# Reshaping a minibinder's interface with CutA

The target is the bacterial divalent-cation tolerance protein CutA.

Target sequence: MSSRKIVLAYCTFPDRETAARICEILVREGTIACANVTTPHLAIYAWQGQVHKEEESAAWLKTTTTKKAALKERIRAIHPYQNPCLIFLDICDGLPDFLKWVYVQSL

Starting minibinder: GKKKKLKKLREKFAKRKIKDSVKFLKLLRDGKKEELDKYAFALDYFGIRSPEDAEKMKKKIKNMSDEELAKFAKKAVKEYMEKHPR

Folding the sequences together gives this model.
């Protein structure tokens, strides 16, 4: 399976419970093949001229290149943030059977 | 400018989420659990983290009019957005 057909996405959430809940919906719908929900981290960002520090959780999502648009729309629709982080990383290589599994699961 | 354009985007987001949160509350009250995923963001707005929280919310909204539901959802969405400026 060509790694160009598979993408890795990074998304942040207000906490681990919200991350797990949303990722479960996305898996159940077939929008993503799987997710790895991380331990909480400190988010640091500027807003209205001030630096904010908040605890967040993230998830690494695996899906197909063709599902990128669907994933963006679903996150926009069900994520509680107005402007959630959702970014994509190209996969240069991986274990062929795993990449195939991701592809099949995201059909 | 930039500040005015961002304020309009934030107001548009809030208006949409308030409307959808009212739909969520009605689905929750009516026991239509299979449709709640469409409005999963509302669980965060209303602080619903468990089946017990959901039952408490159902009791709270049981006799609310549509106007009362809209006011309740508006308050919850606005408070959440203030706490999460992104």
């Amino acid at each position: 399976m060509s790694s160009r057909k598979i993408v890795l996405a990074y998304c942040t959430f207000p906490d681990r419970e919200t991350a797990a809940r949303i990722c479960e919906i996305l898996v159940r719908e077939g929008t993503i093949a799987c997710a790895n929900v991380t331990t909480p981290h400190l988010a640091i960002y500027a807003w209205q001229g001030q630096v904010h520090k908040e605890e967040e959780s993230a998830a690494w999502l695996k899906t197909t290149t063709t599902k990128k648009a669907a994933l963006k729309e679903r996150i926009r629709a069900i994520h509680p943030y107005q402007n959630p982080c959702l970014i994509f990383l190209d996969i240069c290589d991986g274990l062929p059977d795993f990449l195939k599994w991701v592809y099949v699961q995201s059909l | 400018g930039k500040k005015k354009k961002l304020k309009k985007l934030r107001e548009k987001f809030a208006k949409r989420k308030i409307k959808d949160s009212v739909k969520f509350l009605k689905l929750l009250r009516d026991g239509k659990k299979e449709e709640l995923d469409k409005y999963a963001f509302a669980l965060d707005y209303f602080g619903i983290r468990s089946p017990e929280d959901a039952e408490k919310m159902k009791k709270k909204i049981k006799n609310m009019s549509d106007e009362e539901l809209a006011k309740f959802a508006k308050k919850a969405v606005k408070e959440y957005m203030e706490k999460h400026p992104r």

Nothing here was measured in a lab: every structure and every effect is a computer prediction.

## Helix 2 near CutA's Thr18

The first mutant changes the binder's Asp44 to Thr. The aspartate hydrogen-bonds to CutA's Thr18, rests against Pro80 and forms a salt bridge with Arg21, but sits near the negative Asp15. The replacement is predicted to be advantageous and becomes the template for further changes. Threonine hydrogen-bonds to Thr18 and Arg21 and keeps the Pro80 contact, while the binder's Ile48 backbone gains a hydrogen bond to Arg21. Relief of charge repulsion probably contributes.

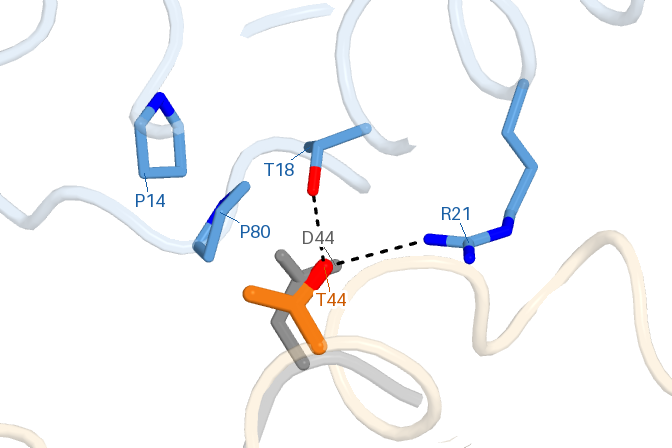
Asp44 to Thr near CutA's Thr18, Arg21 and Pro80, with the old side chain gray, the new one orange and target residues blue. Each close-up shows one of several predicted models, with close polar atoms joined by dashes; a bond that most other predictions lack is treated as absent in the text.

Next comes Thr44 to Asn, at the same spot between CutA's Thr18, Arg21 and Pro80. This is a predicted loss, so threonine stays. Asparagine keeps those partners, and the binder's Ala40 backbone picks up Arg21, but backbone hydrogen bonds from binder Phe41 to CutA's Ile78 and from binder Ile48 to Arg21 disappear. Shape seems to matter as well as neutrality.

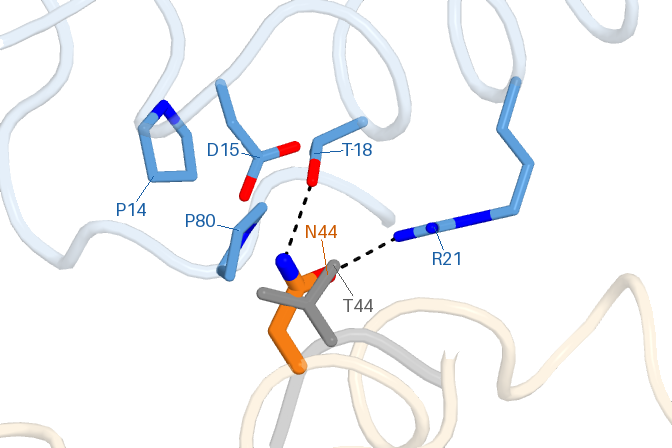
Thr44 to Asn beside CutA's Asp15, Thr18, Arg21 and Pro80.

## The tail and the helices

The binder's last residue changes from Arg86 to Leu. Arginine lies against CutA's Tyr45, forms salt bridges with Glu54 and Glu56, and makes backbone hydrogen bonds to Gln82 and Asn83. The replacement is predicted to be damaging. Leucine touches CutA's Tyr45 and Trp47, but the polar links vanish and binder Pro85 loses Tyr45. Hydrophobic contact apparently cannot replace that network.

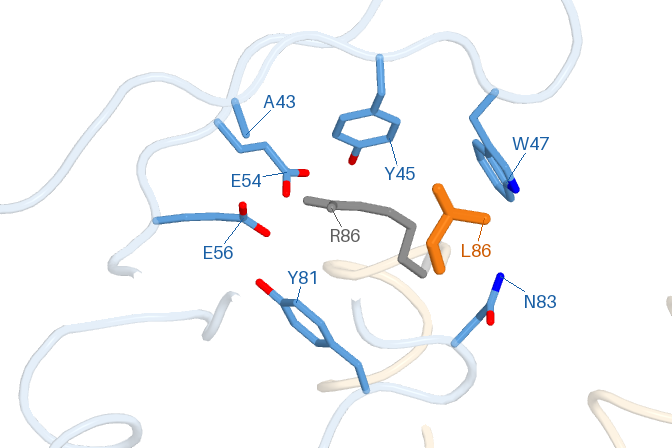
Arg86 to Leu among CutA's Tyr45, Trp47, Glu54 and Glu56.

A double mutant combines Asp37 to Ala with Arg86 to Lys. In helix 2, Asp37 touches CutA's Ile25 and pairs with Arg28, while Arg86 holds both glutamates. The pair brings a predicted loss. Alanine keeps Ile25 but gives up Arg28. Lysine retains Glu56 and the backbone bonds and adds Tyr81, yet misses Glu54. Either lost salt bridge could be responsible.

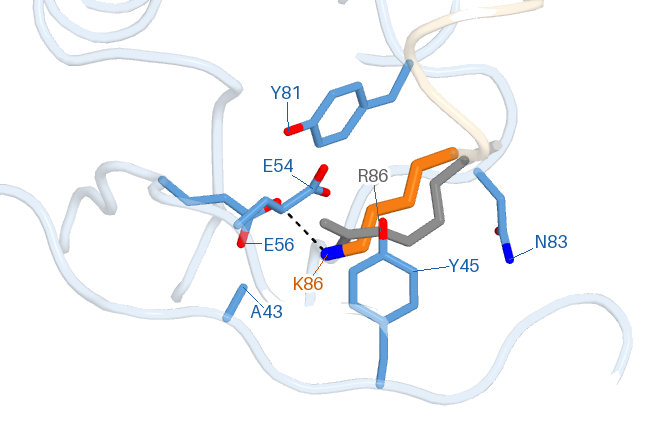
Arg86 to Lys near CutA's Tyr45, Glu54, Glu56 and Tyr81.

In binder helix 1, Leu9 to Met alters a residue that only grazes CutA's Gln82. It is predicted to be tolerated, with no real change, and the template keeps leucine. Methionine is just as peripheral, which likely explains the indifference.

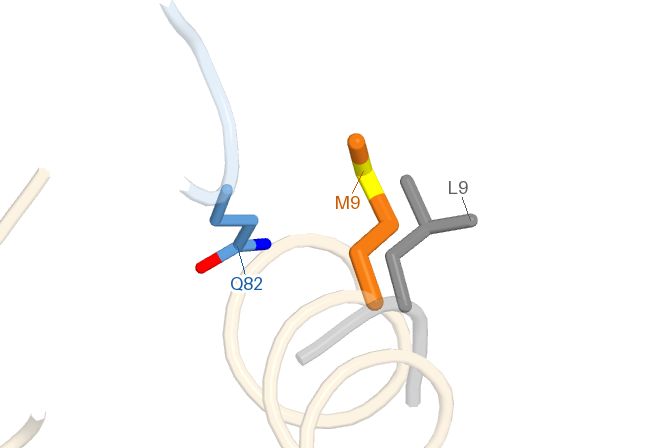
Leu9 to Met beside CutA's Gln82.

Lys38 to Leu arrives together with Pro85 to Arg. The binder's Lys38, in helix 2, brushes CutA's Ile78, while Pro85 nestles against the rings of CutA's Tyr45 and Trp47. The predicted loss is large, and the binder can no longer be placed reliably. Losing a rigid proline on an aromatic surface is a plausible cause, though neither replacement is tested alone.

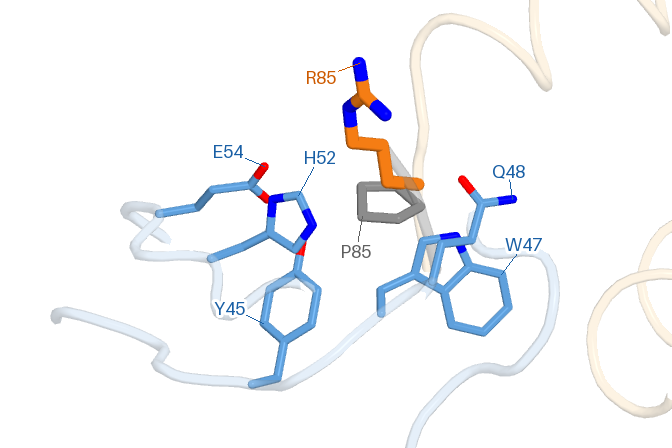
Pro85 to Arg near CutA's Tyr45, Trp47 and Glu54.

Phe41 to Leu changes a helix 2 residue that covers CutA's Ile78 and Pro80 and shares a backbone hydrogen bond with Ile78. It is predicted to be severely damaging. With the binding arrangement uncertain, new contacts cannot be read, but leucine may be too small to stand in for the flat ring.

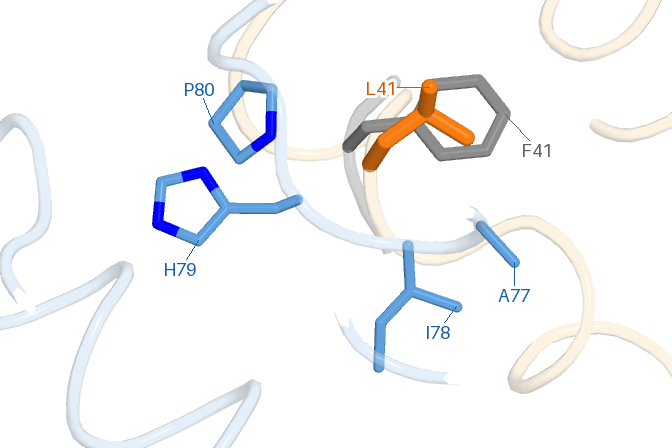
Phe41 to Leu beside CutA's Ile78 and Pro80.

Back at the tail, Arg86 to Ile replaces the binder's partner for CutA's Tyr45, Glu54 and Glu56. The result is a predicted loss, with no trustworthy placement of the binder. Like leucine, isoleucine has no charge to offer the glutamates.

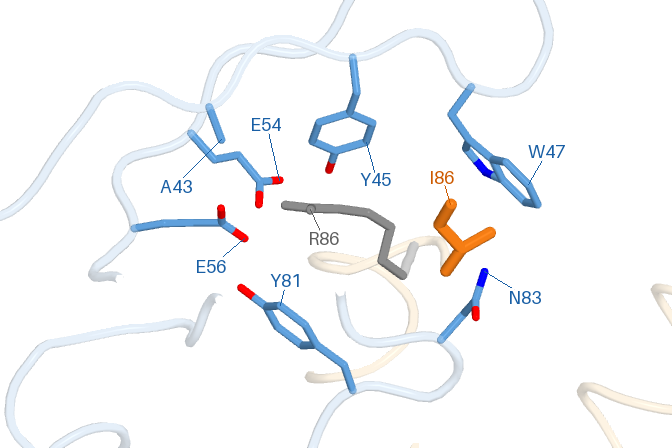
Arg86 to Ile among CutA's Tyr45, Trp47, Glu54 and Glu56.

The next mutant pairs Phe13 to Ile with Thr44 to Ser. Phe13, in binder helix 1, leans on CutA's Tyr81 and Gln82, and Thr44 meets Thr18, Arg21 and Pro80. Together they are predicted to be highly damaging, leaving the complex ill defined. Both remove nonpolar surface, so either could be at fault.

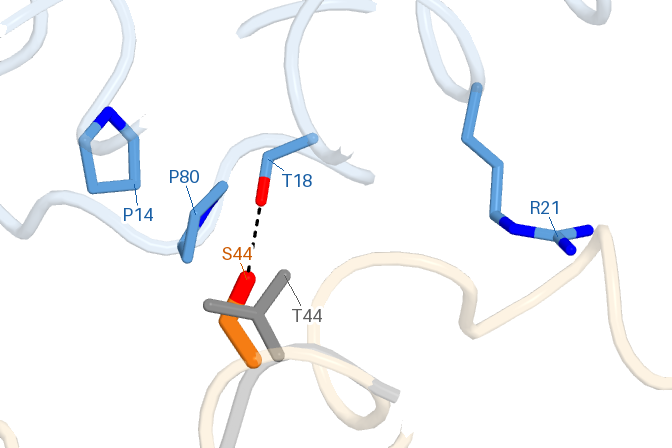
Thr44 to Ser near CutA's Thr18, Arg21 and Pro80.

## Around CutA's arginines

Ile48 to Tyr falls in the binder loop after helix 2, where isoleucine reaches CutA's Arg21 through its backbone alone. A large predicted loss follows, and no dependable complex emerges. The contacts do not explain this, though a bulky ring might disturb the binder's own loop.

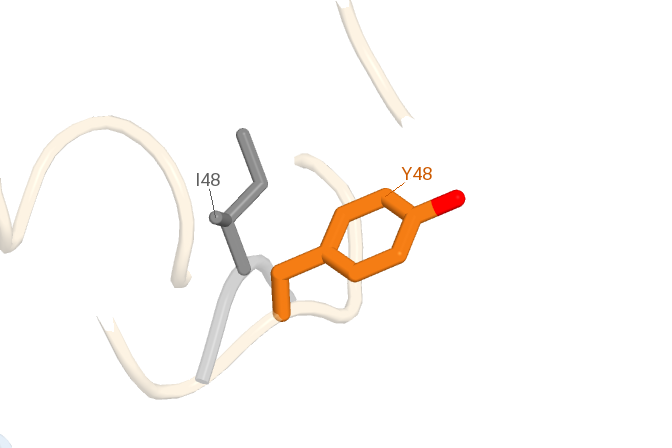
Ile48 to Tyr laid onto the template's pose, with no CutA residue close enough to draw.

Lys38 to Glu reverses the charge of the binder residue that skims CutA's Ile78. The predicted gain is large, and this mutant becomes the template. Glutamate forms a salt bridge with CutA's Arg74, which lysine would tend to repel. That pairing seems to outweigh the nearness of CutA's negative Glu29.

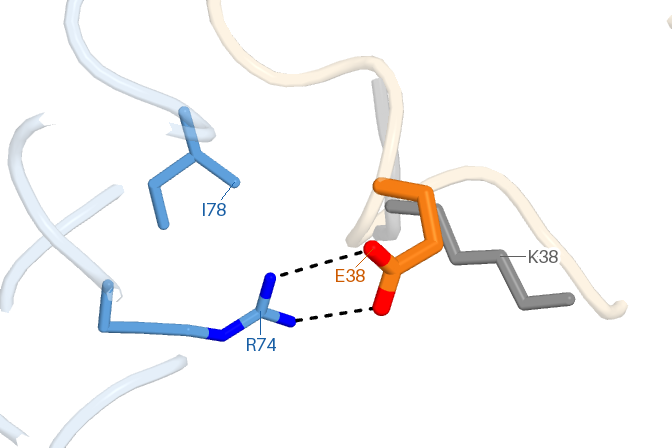
Lys38 to Glu near CutA's Arg74 and Ile78.

Further along helix 2, Leu43 to Phe enlarges a side chain lying against CutA's Arg21. It is predicted to be advantageous and joins the template. Phenylalanine keeps the same partner, although binder Thr44 loses its hydrogen bond to Arg21. An aromatic face may suit arginine's flat, charged end better than leucine does.

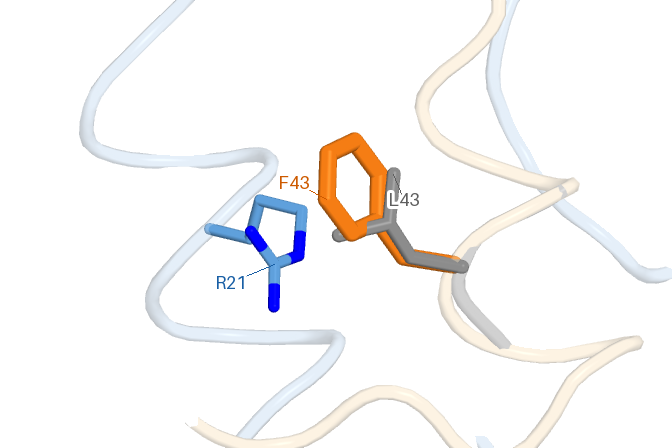
Leu43 to Phe beside CutA's Arg21.

Arg49 to Asn shortens a binder loop residue that, in this template, touches CutA's Glu17 without a salt bridge. The predicted effect is neutral, and arginine stays. Asparagine also touches Glu17, suggesting that the charge adds little here.

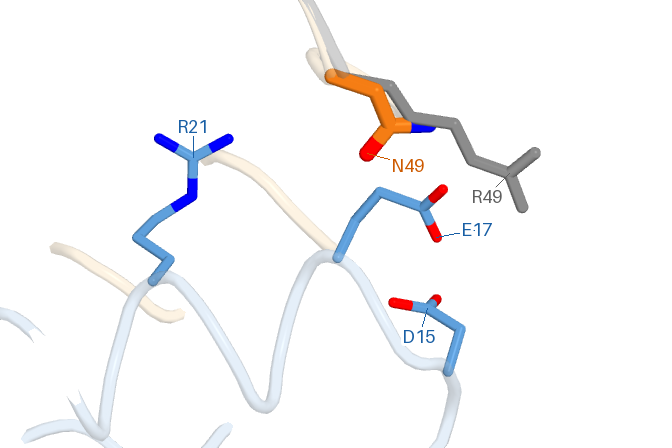
Arg49 to Asn near CutA's Asp15, Glu17 and Arg21.

## Contacts across both ends of the binder

Arg10 to Asn is combined with Ala40 to Trp. In helix 1, Arg10 hydrogen-bonds to CutA's Gln82, and in helix 2, Ala40 lightly touches Arg21, Ile22, Ile25 and Ile78. This mutant is predicted to be very damaging, and its position on CutA is unresolved. Tryptophan may overfill a tight space, but the shortened residue 10 could also be to blame.

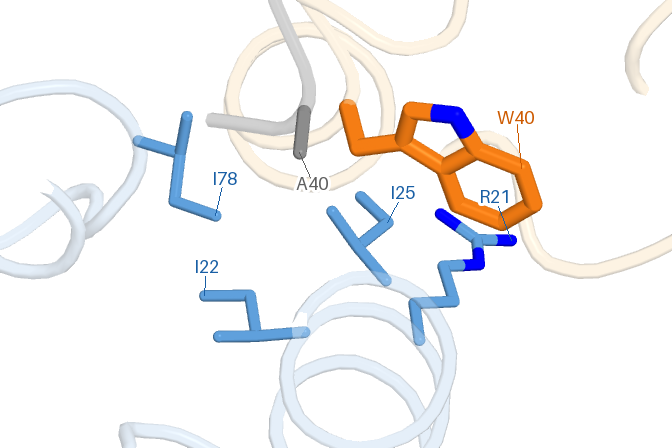
Ala40 to Trp among CutA's Arg21, Ile22, Ile25 and Ile78.

Another mutant makes Lys17 to Arg in helix 1 and Tyr80 to Phe in helix 4. The lysine hydrogen-bonds to the backbone of CutA's Ala77, and the tyrosine contacts CutA's Pro80. The outcome is a predicted gain, and both enter the template. Arginine bonds to the backbones of Arg76, Ala77 and His79, probably capping the end of a CutA helix. Phenylalanine touches CutA's Pro14, Pro80 and Tyr81, and binder His84 gains contact with Tyr81. The credit cannot be divided between the replacements.

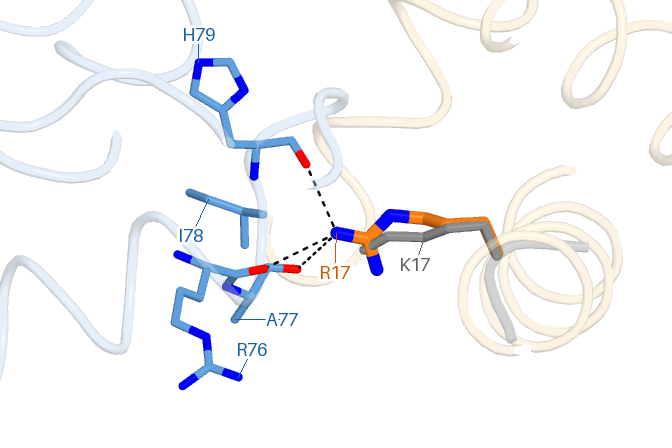
Lys17 to Arg beside CutA's Arg76, Ala77 and His79.

Arg49 to Ala is then paired with Arg86 to Val. In this template, binder Arg49 forms salt bridges with CutA's Asp15 and Glu17, and Arg86 with Glu54 and Glu56. The predicted loss is large, with no reliable binding geometry. Both acidic patches lose their partners. Earlier mutants point toward position 86, but do not clear Ala49.

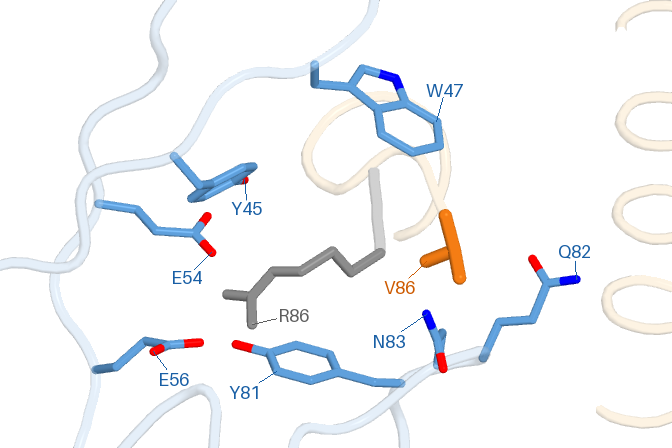
Arg86 to Val laid onto the template's pose, near CutA's Tyr45, Glu54 and Glu56.

## What CutA wants from a binder

The best design carries Arg17, Glu38, Phe43, Thr44 and Phe80. It shows a large predicted gain over the start, and its interface is modelled with confidence.

Final sequence: GKKKKLKKLREKFAKRRIKDSVKFLKLLRDGKKEELDEYAFAFTYFGIRSPEDAEKMKKKIKNMSDEELAKFAKKAVKEFMEKHPR

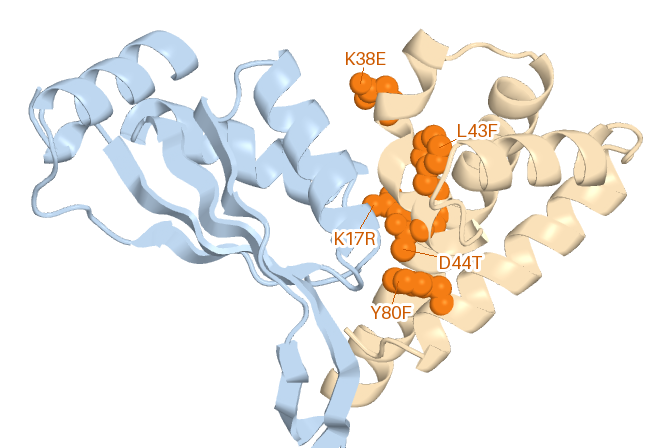
The final complex, with CutA pale blue, the binder pale orange and side chains that differ from the start as orange spheres.

The predictions favor a helix 2 with Phe41 over CutA's Ile78 and Pro80, an aromatic residue at 43 against Arg21, and a compact, neutral Thr44 by Thr18. They also favor charges matched to their surroundings: Glu38 facing CutA's Arg74, and Arg86 facing Glu54 and Glu56.

Evidence from paired replacements is weaker. It supports the binder's Arg17 at the CutA helix end, Phe80 by CutA's Pro80, and keeping binder Arg10, Phe13, Asp37, Pro85 and a small residue at 40. Binder positions 9 and 49 each tolerate an alternative.

The predictions argue against aliphatic residues at binder position 86, leucine at 41, tyrosine at 48, aspartate or asparagine at 44, and lysine at 38 beside CutA's Arg74.